Side-chain replacements in a minibinder against an mpaB-type oxygenase

The target is the ER-bound oxygenase mpaB/mpaB'/Rubber oxygenase catalytic domain-containing protein from Erythrobacteraceae, possibly one domain of it.

Target sequence: MRKAADRATDALVDTIAIEMCPAASVADRAVVCHYVRETVEVMPDYLRVGFRWLAVLFDWWSVPLRGTRFHRLDHPGRQAQVAAWRESRVGFRRSMIAFYTTFTAFGLYSQVQDDGDVETDKVAA

Starting binder sequence: DKETEKAYNLIMRKLEKLKRKYIEKMKNPIIKEEAEKSYKLTKEILEKERGNPGLILLIAEMIKKQQ

The predicted pose of the binder on its target:
């Protein structure tokens, strides 16, 4: 189950990251995925398990609608499901997307490289 | 409620701090514009969820754990 939850989480975070910053490299998005997974990993046990189950639920949600799991969809299919949950009347679906959007944005802001692969030089002013 | 409002303000301060520290200092104008759009989207989502104490308190707790 942990491997399945990680696949689902990475696919979800990658989808949101592409939506937010299409210019971000594959490497930048992988760093963001790691950042977000680590955020879930430091949750209390009951929340961490719940978030893993929720990620697997999200991954399988596309099977009745699109014939395959979310992490196997192409980007347009992934974006369609993210958009549907973002705008859902069902509160836990909106809350899940809001949580991951917030931390994906935090990861993008702190991890995105400016003009290259090295983003560690800070303005010493 | 007071606890939820404190949590919301903490989240918004974090988001604003990241905007000032990283987005405003980005040199590549394409990446900067995309980051500014994502900031606005994130802000709008959090404003819509302001009345959801379970989510707001959770996000704030996770921010605290990162510090």
């Amino acid at each position: 189950m942990r491997k399945a939850a990680d696949r689902a989480t990475d696919a979800l975070v990658d989808t949101i990251a592409i939506e937010m910053c299409p210019a971000a490299s594959v490497a930048d998005r992988a760093v963001v995925c790691h950042y977000v997974r680590e955020t879930v990993e430091v949750m209390p046990d009951y929340l961490r398990v719940g978030f893993r189950w929720l990620a697997v639920l999200f991954d399988w949600w596309s099977v009745p609608l699109r014939g395959t799991r979310f992490h196997r969809l192409d980007h347009p299919g992934r974006q369609a499901q993210v958009a549907a949950w973002r705008e859902s009347r069902v509160g836990f679906r909106r809350s899940m997307i809001a949580f991951y959007t917030t931390f994906t944005a935090f990861g993008l802001y702190s991890q995105v490289q400016d003009d290259g692969d090295v983003e560690t030089d800070k303005v010493a002013a | 409620d007071k606890e939820t409002e404190k949590a919301y303000n903490l989240i918004m301060r974090k988001l604003e701090k990241l905007k000032r520290k990283y987005i405003e200092k980005m040199k590549n104008p394409i990446i900067k514009e995309e980051a500014e759009k994502s900031y606005k989207l994130t802000k709008e989502i959090l404003e819509k969820e302001r009345g959801n104490p379970g989510l707001i308190l959770l996000i704030a707790e996770m921010i605290k754990k990162q510090q």

All structures and binding outcomes here come from prediction, not measurement.

Mutant 1. Binder serine 38 goes to histidine and methionine 62 to phenylalanine. The predicted interface is far worse than that of the baseline, which is the starting design. His38 gives up serine's hydrogen bonding to target Tyr109 and bonds to the backbone of target Glu19 instead. Phe62 meets the same target residues as methionine: Thr39, Val42, Met43 and Phe103. The lost bonding or the rigid ring could be responsible, and neither replacement is kept.

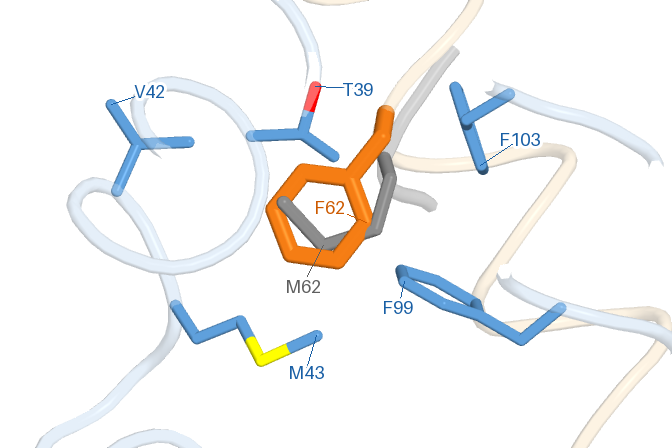
Methionine 62 to phenylalanine beside target Thr39, Val42, Met43 and Phe103, with the old side chain gray, the new one orange and target residues blue. Throughout, dashed lines are the polar contacts of just the one model drawn; the text goes by what most predictions agree on, which may be fewer bonds.

Mutant 2. Methionine 62 goes to glutamine. Predicted affinity is improved. Gln62 still rests against target Thr39, Met43 and Phe103 but leaves Val42, whose backbone now accepts a hydrogen bond from binder Lys65. Binder Gln66 loses its bond to target Thr39. A flexible side chain with a polar tip may suit this partly polar site, and the new backbone bond may help. This mutant becomes the baseline.

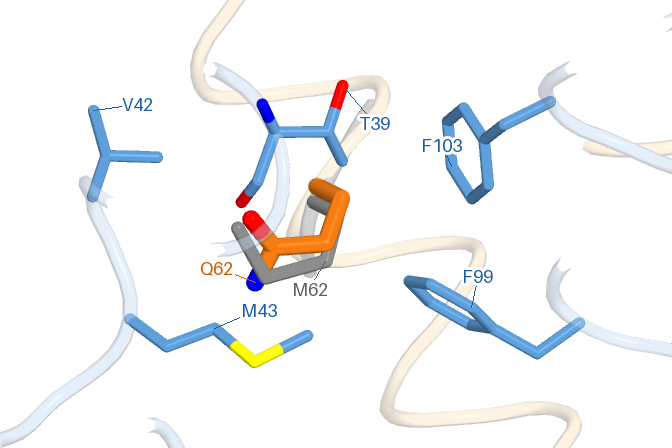
Methionine 62 to glutamine, with target Thr39, Val42, Met43 and Phe103.

Mutant 3. Glutamate 34 goes to aspartate and glutamate 49 to tyrosine. The interface is expected to become much weaker, and the binder has no reliable placement. In the baseline, Glu34 lies against target Cys21 and Pro22 and hydrogen-bonds to the Ala23 backbone, while Glu49 forms a salt bridge with target Arg94. Aspartate may be too short to reach, and tyrosine lacks the charge, so both anchors are at risk. The baseline stands.

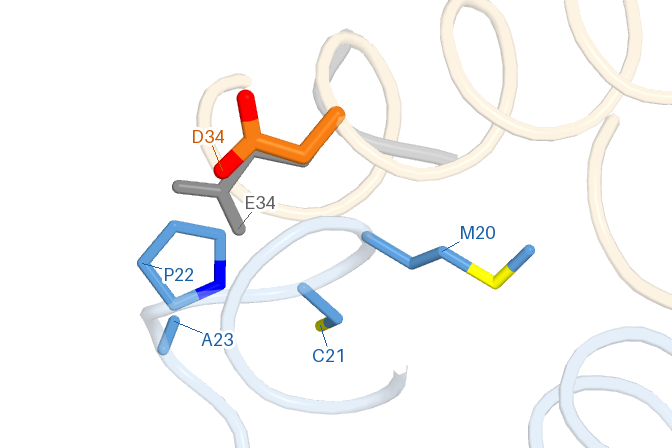
Glutamate 34 to aspartate, laid onto the earlier pose, with target Met20, Cys21, Pro22 and Ala23.

Mutant 4. Lysine 27 goes to isoleucine and glutamate 49 to tyrosine. The modelled interface is far worse than the baseline's, again with no dependable pose. Lys27, in a binder loop, only grazes target Glu119. Loss of the salt bridge to target Arg94 is shared with mutant 3 and is the likelier cause, though Tyr49 is not tested alone. Both replacements are dropped.

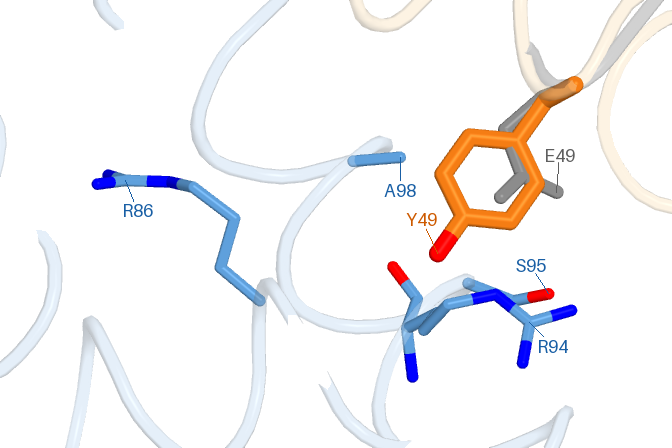
Glutamate 49 to tyrosine, laid onto the earlier pose, with target Arg86, Arg94, Ser95 and Ala98.

Mutant 5. Leucine 46 goes to isoleucine. Predicted affinity is severely compromised. Leu46 only brushes target Thr102, and Ile46 sits more fully against it, so the contacts do not explain the loss. Branching next to the backbone may fit the binder's second helix less well. Leucine stays.

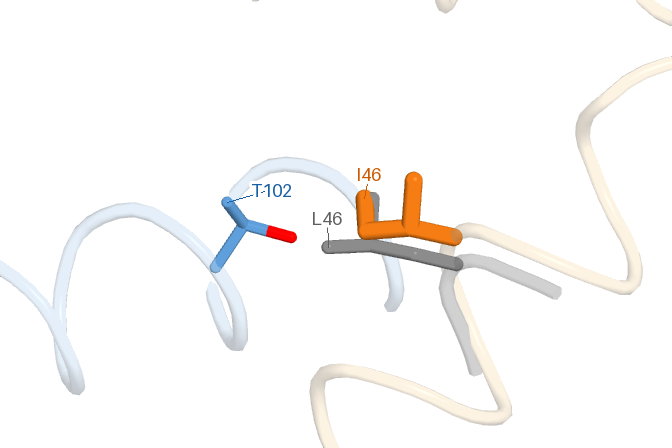
Leucine 46 to isoleucine, with target Thr102.

Mutant 6. Tyrosine 22 goes to phenylalanine. The computed interface becomes much weaker. Tyr22 lies against target Tyr109, Ser110 and Gln113, whereas the binder now adopts a different pose, with Phe22 among target Met20, Ala105, Leu108 and Tyr109. Only a hydroxyl is removed, which suggests that a polar tip helps hold the ring in its original, more polar setting. Tyrosine stays.

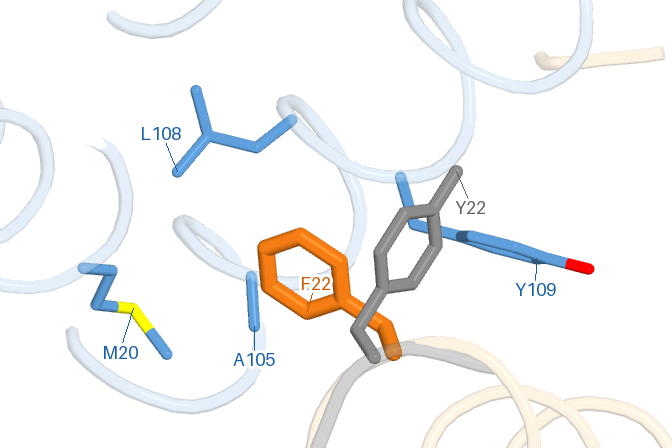
Tyrosine 22 to phenylalanine, the old binder laid onto the new pose, with target Met20, Ala105, Leu108 and Tyr109.

Mutant 7. Tyrosine 39 goes to tryptophan and glutamate 49 to proline. The predicted interface falls far below the baseline's. Trp39 keeps the backbone hydrogen bond to target Tyr109 and adds packing against it. Pro49 loses the salt bridge to target Arg94 and finds no lasting partner. Proline also tends to distort helices, making it the stronger suspect, but the two effects are not separated. Neither replacement is kept.

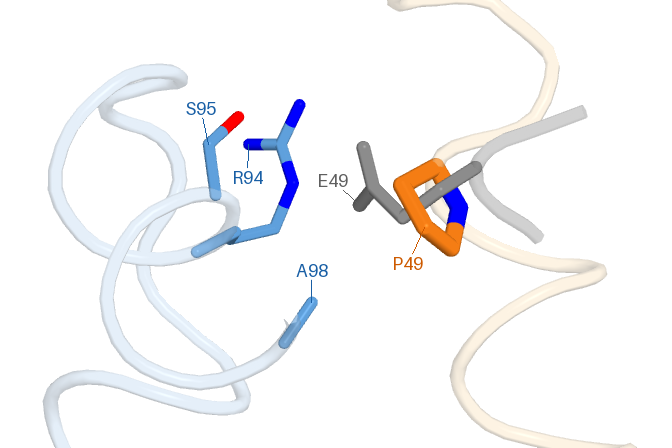
Glutamate 49 to proline, with target Arg94, Ser95 and Ala98.

Mutant 8. Glutamate 34 goes to methionine and leucine 58 to glycine. Expected affinity is badly compromised. Met34 retains only target Pro22, losing Cys21 and the bond to the Ala23 backbone. Gly58 has no side chain to cover the hydrophobic patch that leucine fills, made of target Met43, Phe51 and Phe99. Either loss could be costly, and the baseline is unchanged.

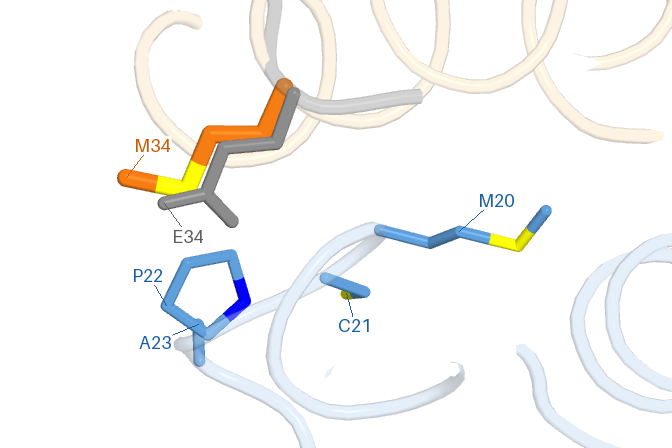
Glutamate 34 to methionine, with target Met20, Cys21, Pro22 and Ala23.

Mutant 9. Lysine 14 goes to tyrosine and glutamate 34 to glutamine. The interface is predicted to become stronger. Tyr14 meets target Phe106 as lysine does, but offers it an aromatic surface. Gln34 preserves the contacts with target Cys21 and Pro22 and the bond to the Ala23 backbone, without carrying a charge. Binder Ala35 also settles against target Tyr109, while binder Ile63 leaves target Phe103. The gain cannot be assigned to either replacement, and both join Gln62 in the new baseline.

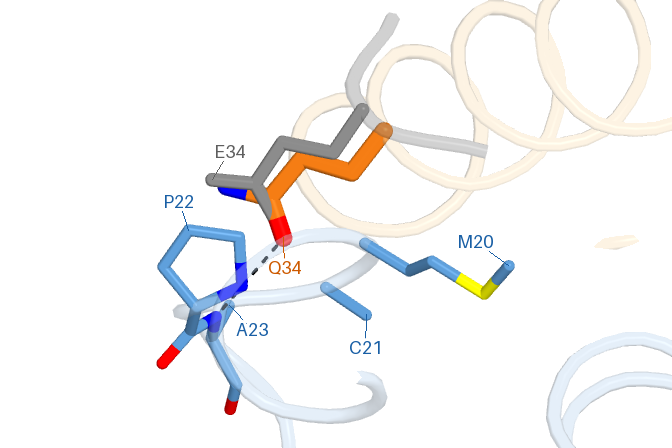
Glutamate 34 to glutamine, with target Met20, Cys21, Pro22 and Ala23.

Mutant 10. Serine 38 goes to alanine. The modelled interface is worse than the baseline's. Ala38 still touches target Met20, and its backbone bonds to target Tyr109, but the serine side chain's hydrogen bond to that tyrosine is gone. The hydroxyl appears to be useful here, so serine stays.

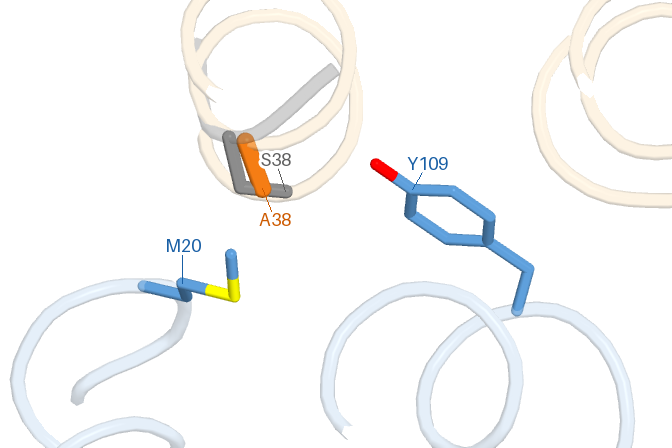
Serine 38 to alanine, with target Met20 and Tyr109.

Mutant 11. Isoleucine 45 goes to phenylalanine. Predicted affinity drops sharply. Ile45 spans target Ala98 and Thr101, whereas Phe45 keeps only Ala98, and neighbouring binder Leu46 loses target Thr102. The ring is probably too bulky to let the helix lie close against these small residues. The replacement is dropped.

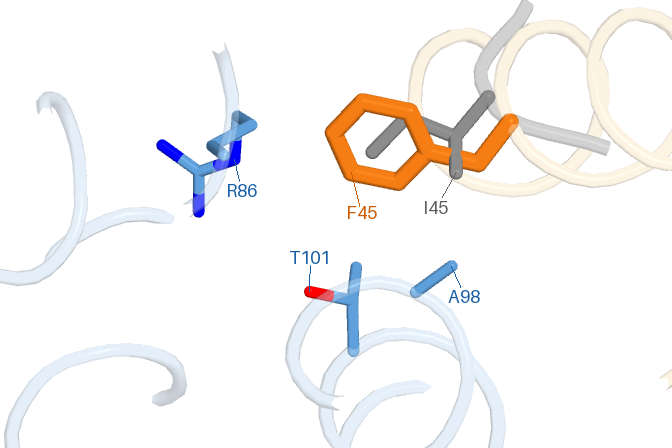
Isoleucine 45 to phenylalanine, with target Arg86, Ala98 and Thr101.

Mutant 12. Leucine 15 goes to asparagine and methionine 26 to arginine. The interface is expected to weaken. Asn15 still meets target Phe106, though an amide is a poorer hydrophobic partner than leucine. Met26 has no consistent target contact, and Arg26 only skims target Val112. Binder Ile23 leaves target Tyr109, and binder Gln34 loses its bond to target Ala23, hinting at a wider loosening. The baseline stands.

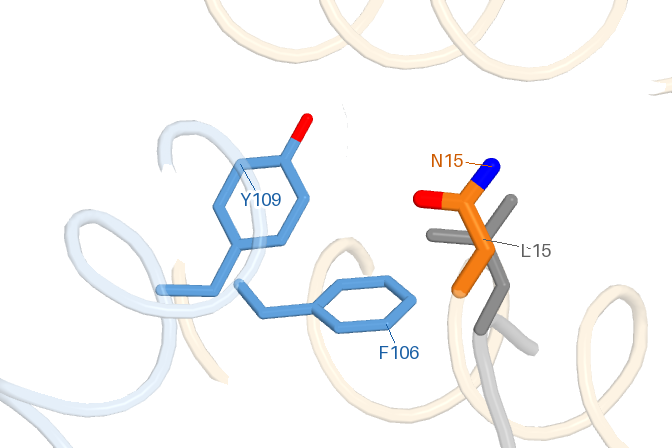
Leucine 15 to asparagine, with target Phe106 and Tyr109.

Mutant 13. Alanine 35 goes to methionine. The predicted interface is about equal to the baseline's. Met35 keeps alanine's contact with target Tyr109 and extends to Val112, while binder Met26 and Lys27 reach target Asp114. There seems to be room for a longer side chain, but the added contacts bring no clear benefit. Alanine stays.

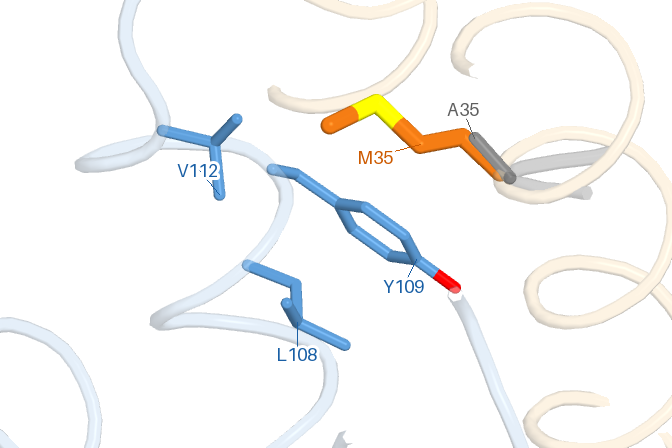
Alanine 35 to methionine, with target Leu108, Tyr109 and Val112.

Mutant 14. Alanine 35 goes to leucine and serine 38 to alanine. Computed affinity is essentially unaltered. Leu35 adds target Cys21 and Leu108 to the existing Tyr109 contact, while Ala38 again lacks the hydroxyl that bonds to target Tyr109. Since Ala38 alone is unfavorable in mutant 10, the extra hydrophobic packing plausibly offsets that loss. The pair is not carried forward.

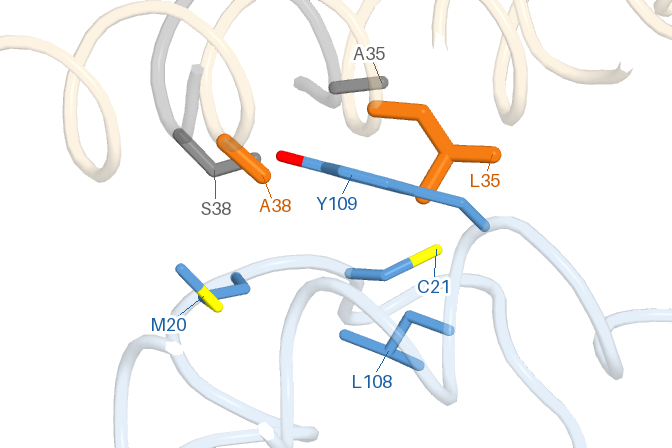
Alanine 35 to leucine and serine 38 to alanine, with target Met20, Cys21, Leu108 and Tyr109.

Mutant 15. Methionine 26 goes to arginine and proline 29 to lysine. The modelled interface becomes neither clearly stronger nor weaker. Unlike methionine, Arg26 hydrogen-bonds to the backbone of target Gln111 and Gln113 and to the Gln113 side chain. Binder position 29 makes no persistent contact in either form. The new bonds may be too exposed to matter, or be offset as binder Ile23 leaves target Tyr109 and binder Gln34 leaves target Cys21. The baseline stands, and the result points tentatively to Asn15 as the liability in mutant 12.

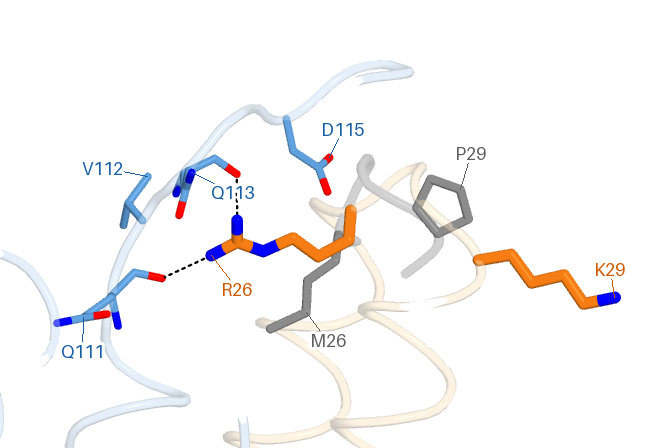
Methionine 26 to arginine and proline 29 to lysine, with target Gln111, Val112, Gln113 and Asp115.

Mutant 16. Glutamine 34 goes to arginine. The predicted interface is far worse than the baseline's. Arg34 holds only target Pro22, giving up Cys21 and the Ala23 backbone bond. Binder Ala35 and Ser38 also lose their packing and hydrogen bond, respectively, with target Tyr109. Arginine seems too long for this loop, and it cannot accept a hydrogen bond as glutamate and glutamine can. Glutamine stays.

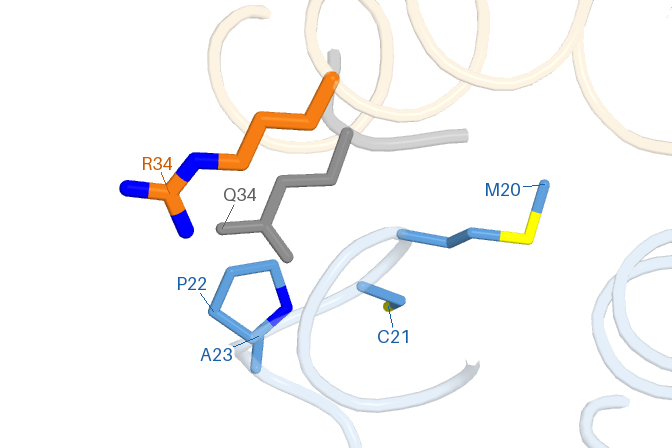
Glutamine 34 to arginine, with target Met20, Cys21, Pro22 and Ala23.

Mutant 17. Leucine 18 goes to tyrosine. Expected affinity is heavily compromised. Tyr18 meets target Phe106 and Tyr109 just as leucine does, but binder Ala35 comes off target Tyr109 and binder Ser38 stops bonding to it. The larger ring probably disturbs the fit around this target tyrosine, which several binder residues share. Leucine stays.

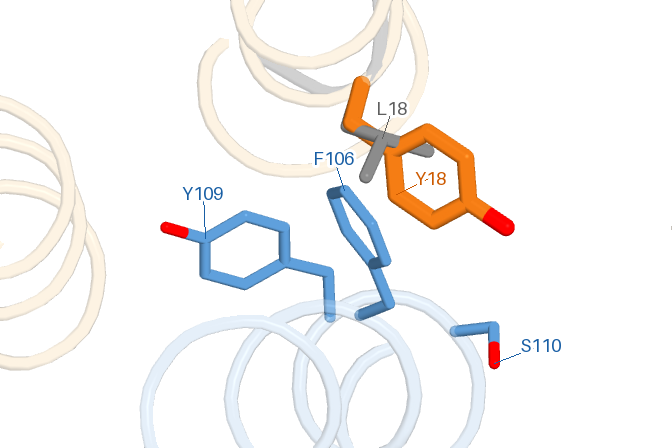
Leucine 18 to tyrosine, with target Phe106, Tyr109 and Ser110.

Mutant 18. Glutamine 34 goes to valine and alanine 35 to tryptophan. The interface is predicted to become much weaker. Val34 loses target Cys21, Pro22 and Ala23 and scarcely reaches Met20. Trp35 contacts target Cys21, Leu108 and Tyr109, as Leu35 does in mutant 14. The missing backbone bond fits the earlier results at position 34, though tryptophan's bulk may contribute. Neither replacement is kept.

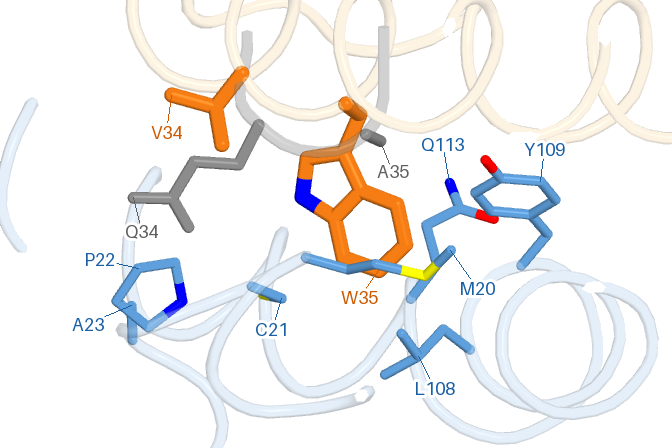
Glutamine 34 to valine and alanine 35 to tryptophan, with target Met20, Cys21, Pro22, Ala23, Leu108 and Tyr109.

Mutant 19. Leucine 58 goes to phenylalanine. The modelled interface is far worse than the baseline's. Phe58 keeps target Met43, Phe51 and Phe99 and adds Leu47. However, binder Gln62 loses target Thr39, and binder Lys65 loses its bond to the target Val42 backbone. The ring may overfill the patch and lift the end of the binder's third helix. Leucine stays.

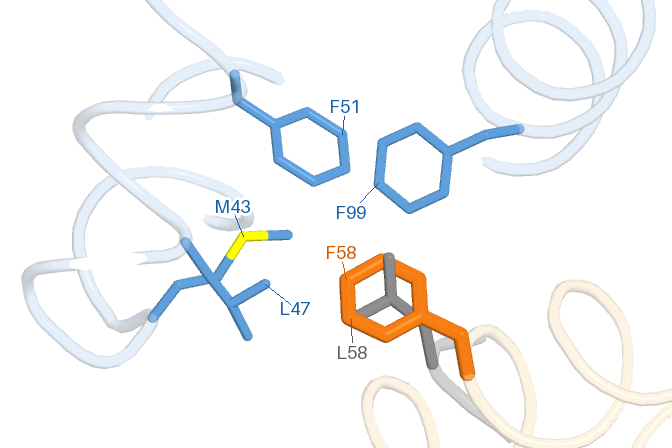
Leucine 58 to phenylalanine, with target Met43, Leu47, Phe51 and Phe99.

The best design overall is mutant 9, which carries lysine 14 to tyrosine, glutamate 34 to glutamine and methionine 62 to glutamine. It is predicted to bind far better than the starting design, with a confidently modelled interface.

Final binder sequence: DKETEKAYNLIMRYLEKLKRKYIEKMKNPIIKEQAEKSYKLTKEILEKERGNPGLILLIAEQIKKQQ

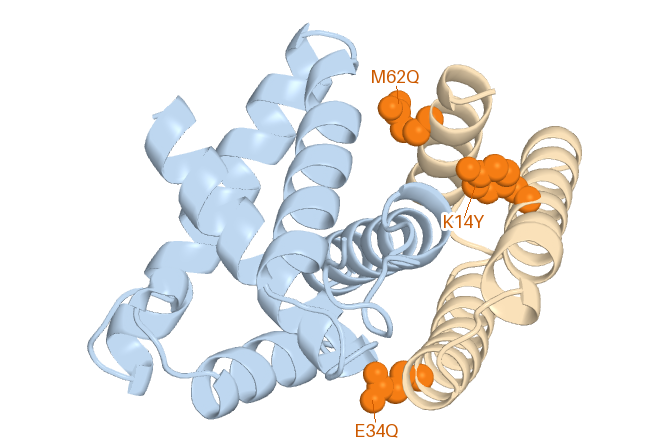
The whole final complex, with the target pale blue, the binder pale orange and the side chains that differ from the start as orange spheres.

For this target, the predictions favor close packing along the helix that runs from Ser95 to Ser110. Binder Tyr14, Leu15 and Leu18 cover target Phe106, while binder Leu18, Tyr22, Ile23 and Ala35 surround target Tyr109. Binder Ile45 and Leu46 lie against target Ala98, Thr101 and Thr102, and binder Leu58 fills the patch at target Met43, Phe51 and Phe99. Binder positions 18, 45 and 58 favor medium aliphatic side chains over aromatic rings, and position 46 prefers leucine to isoleucine.

The predictions also favor well-placed polar groups in the binder: a glutamine or glutamate at 34 that reaches the target Ala23 backbone, serine at 38 for target Tyr109, tyrosine's hydroxyl at 22, and glutamine at 62. Glutamate at 49, paired with target Arg94, looks worth keeping, although it is only ever replaced alongside another residue. Binder positions 26, 29 and 35 tolerate some change without a predicted gain. The changes to avoid are those that remove the polar anchors or add bulk where the fit is already close, even when they create new contacts.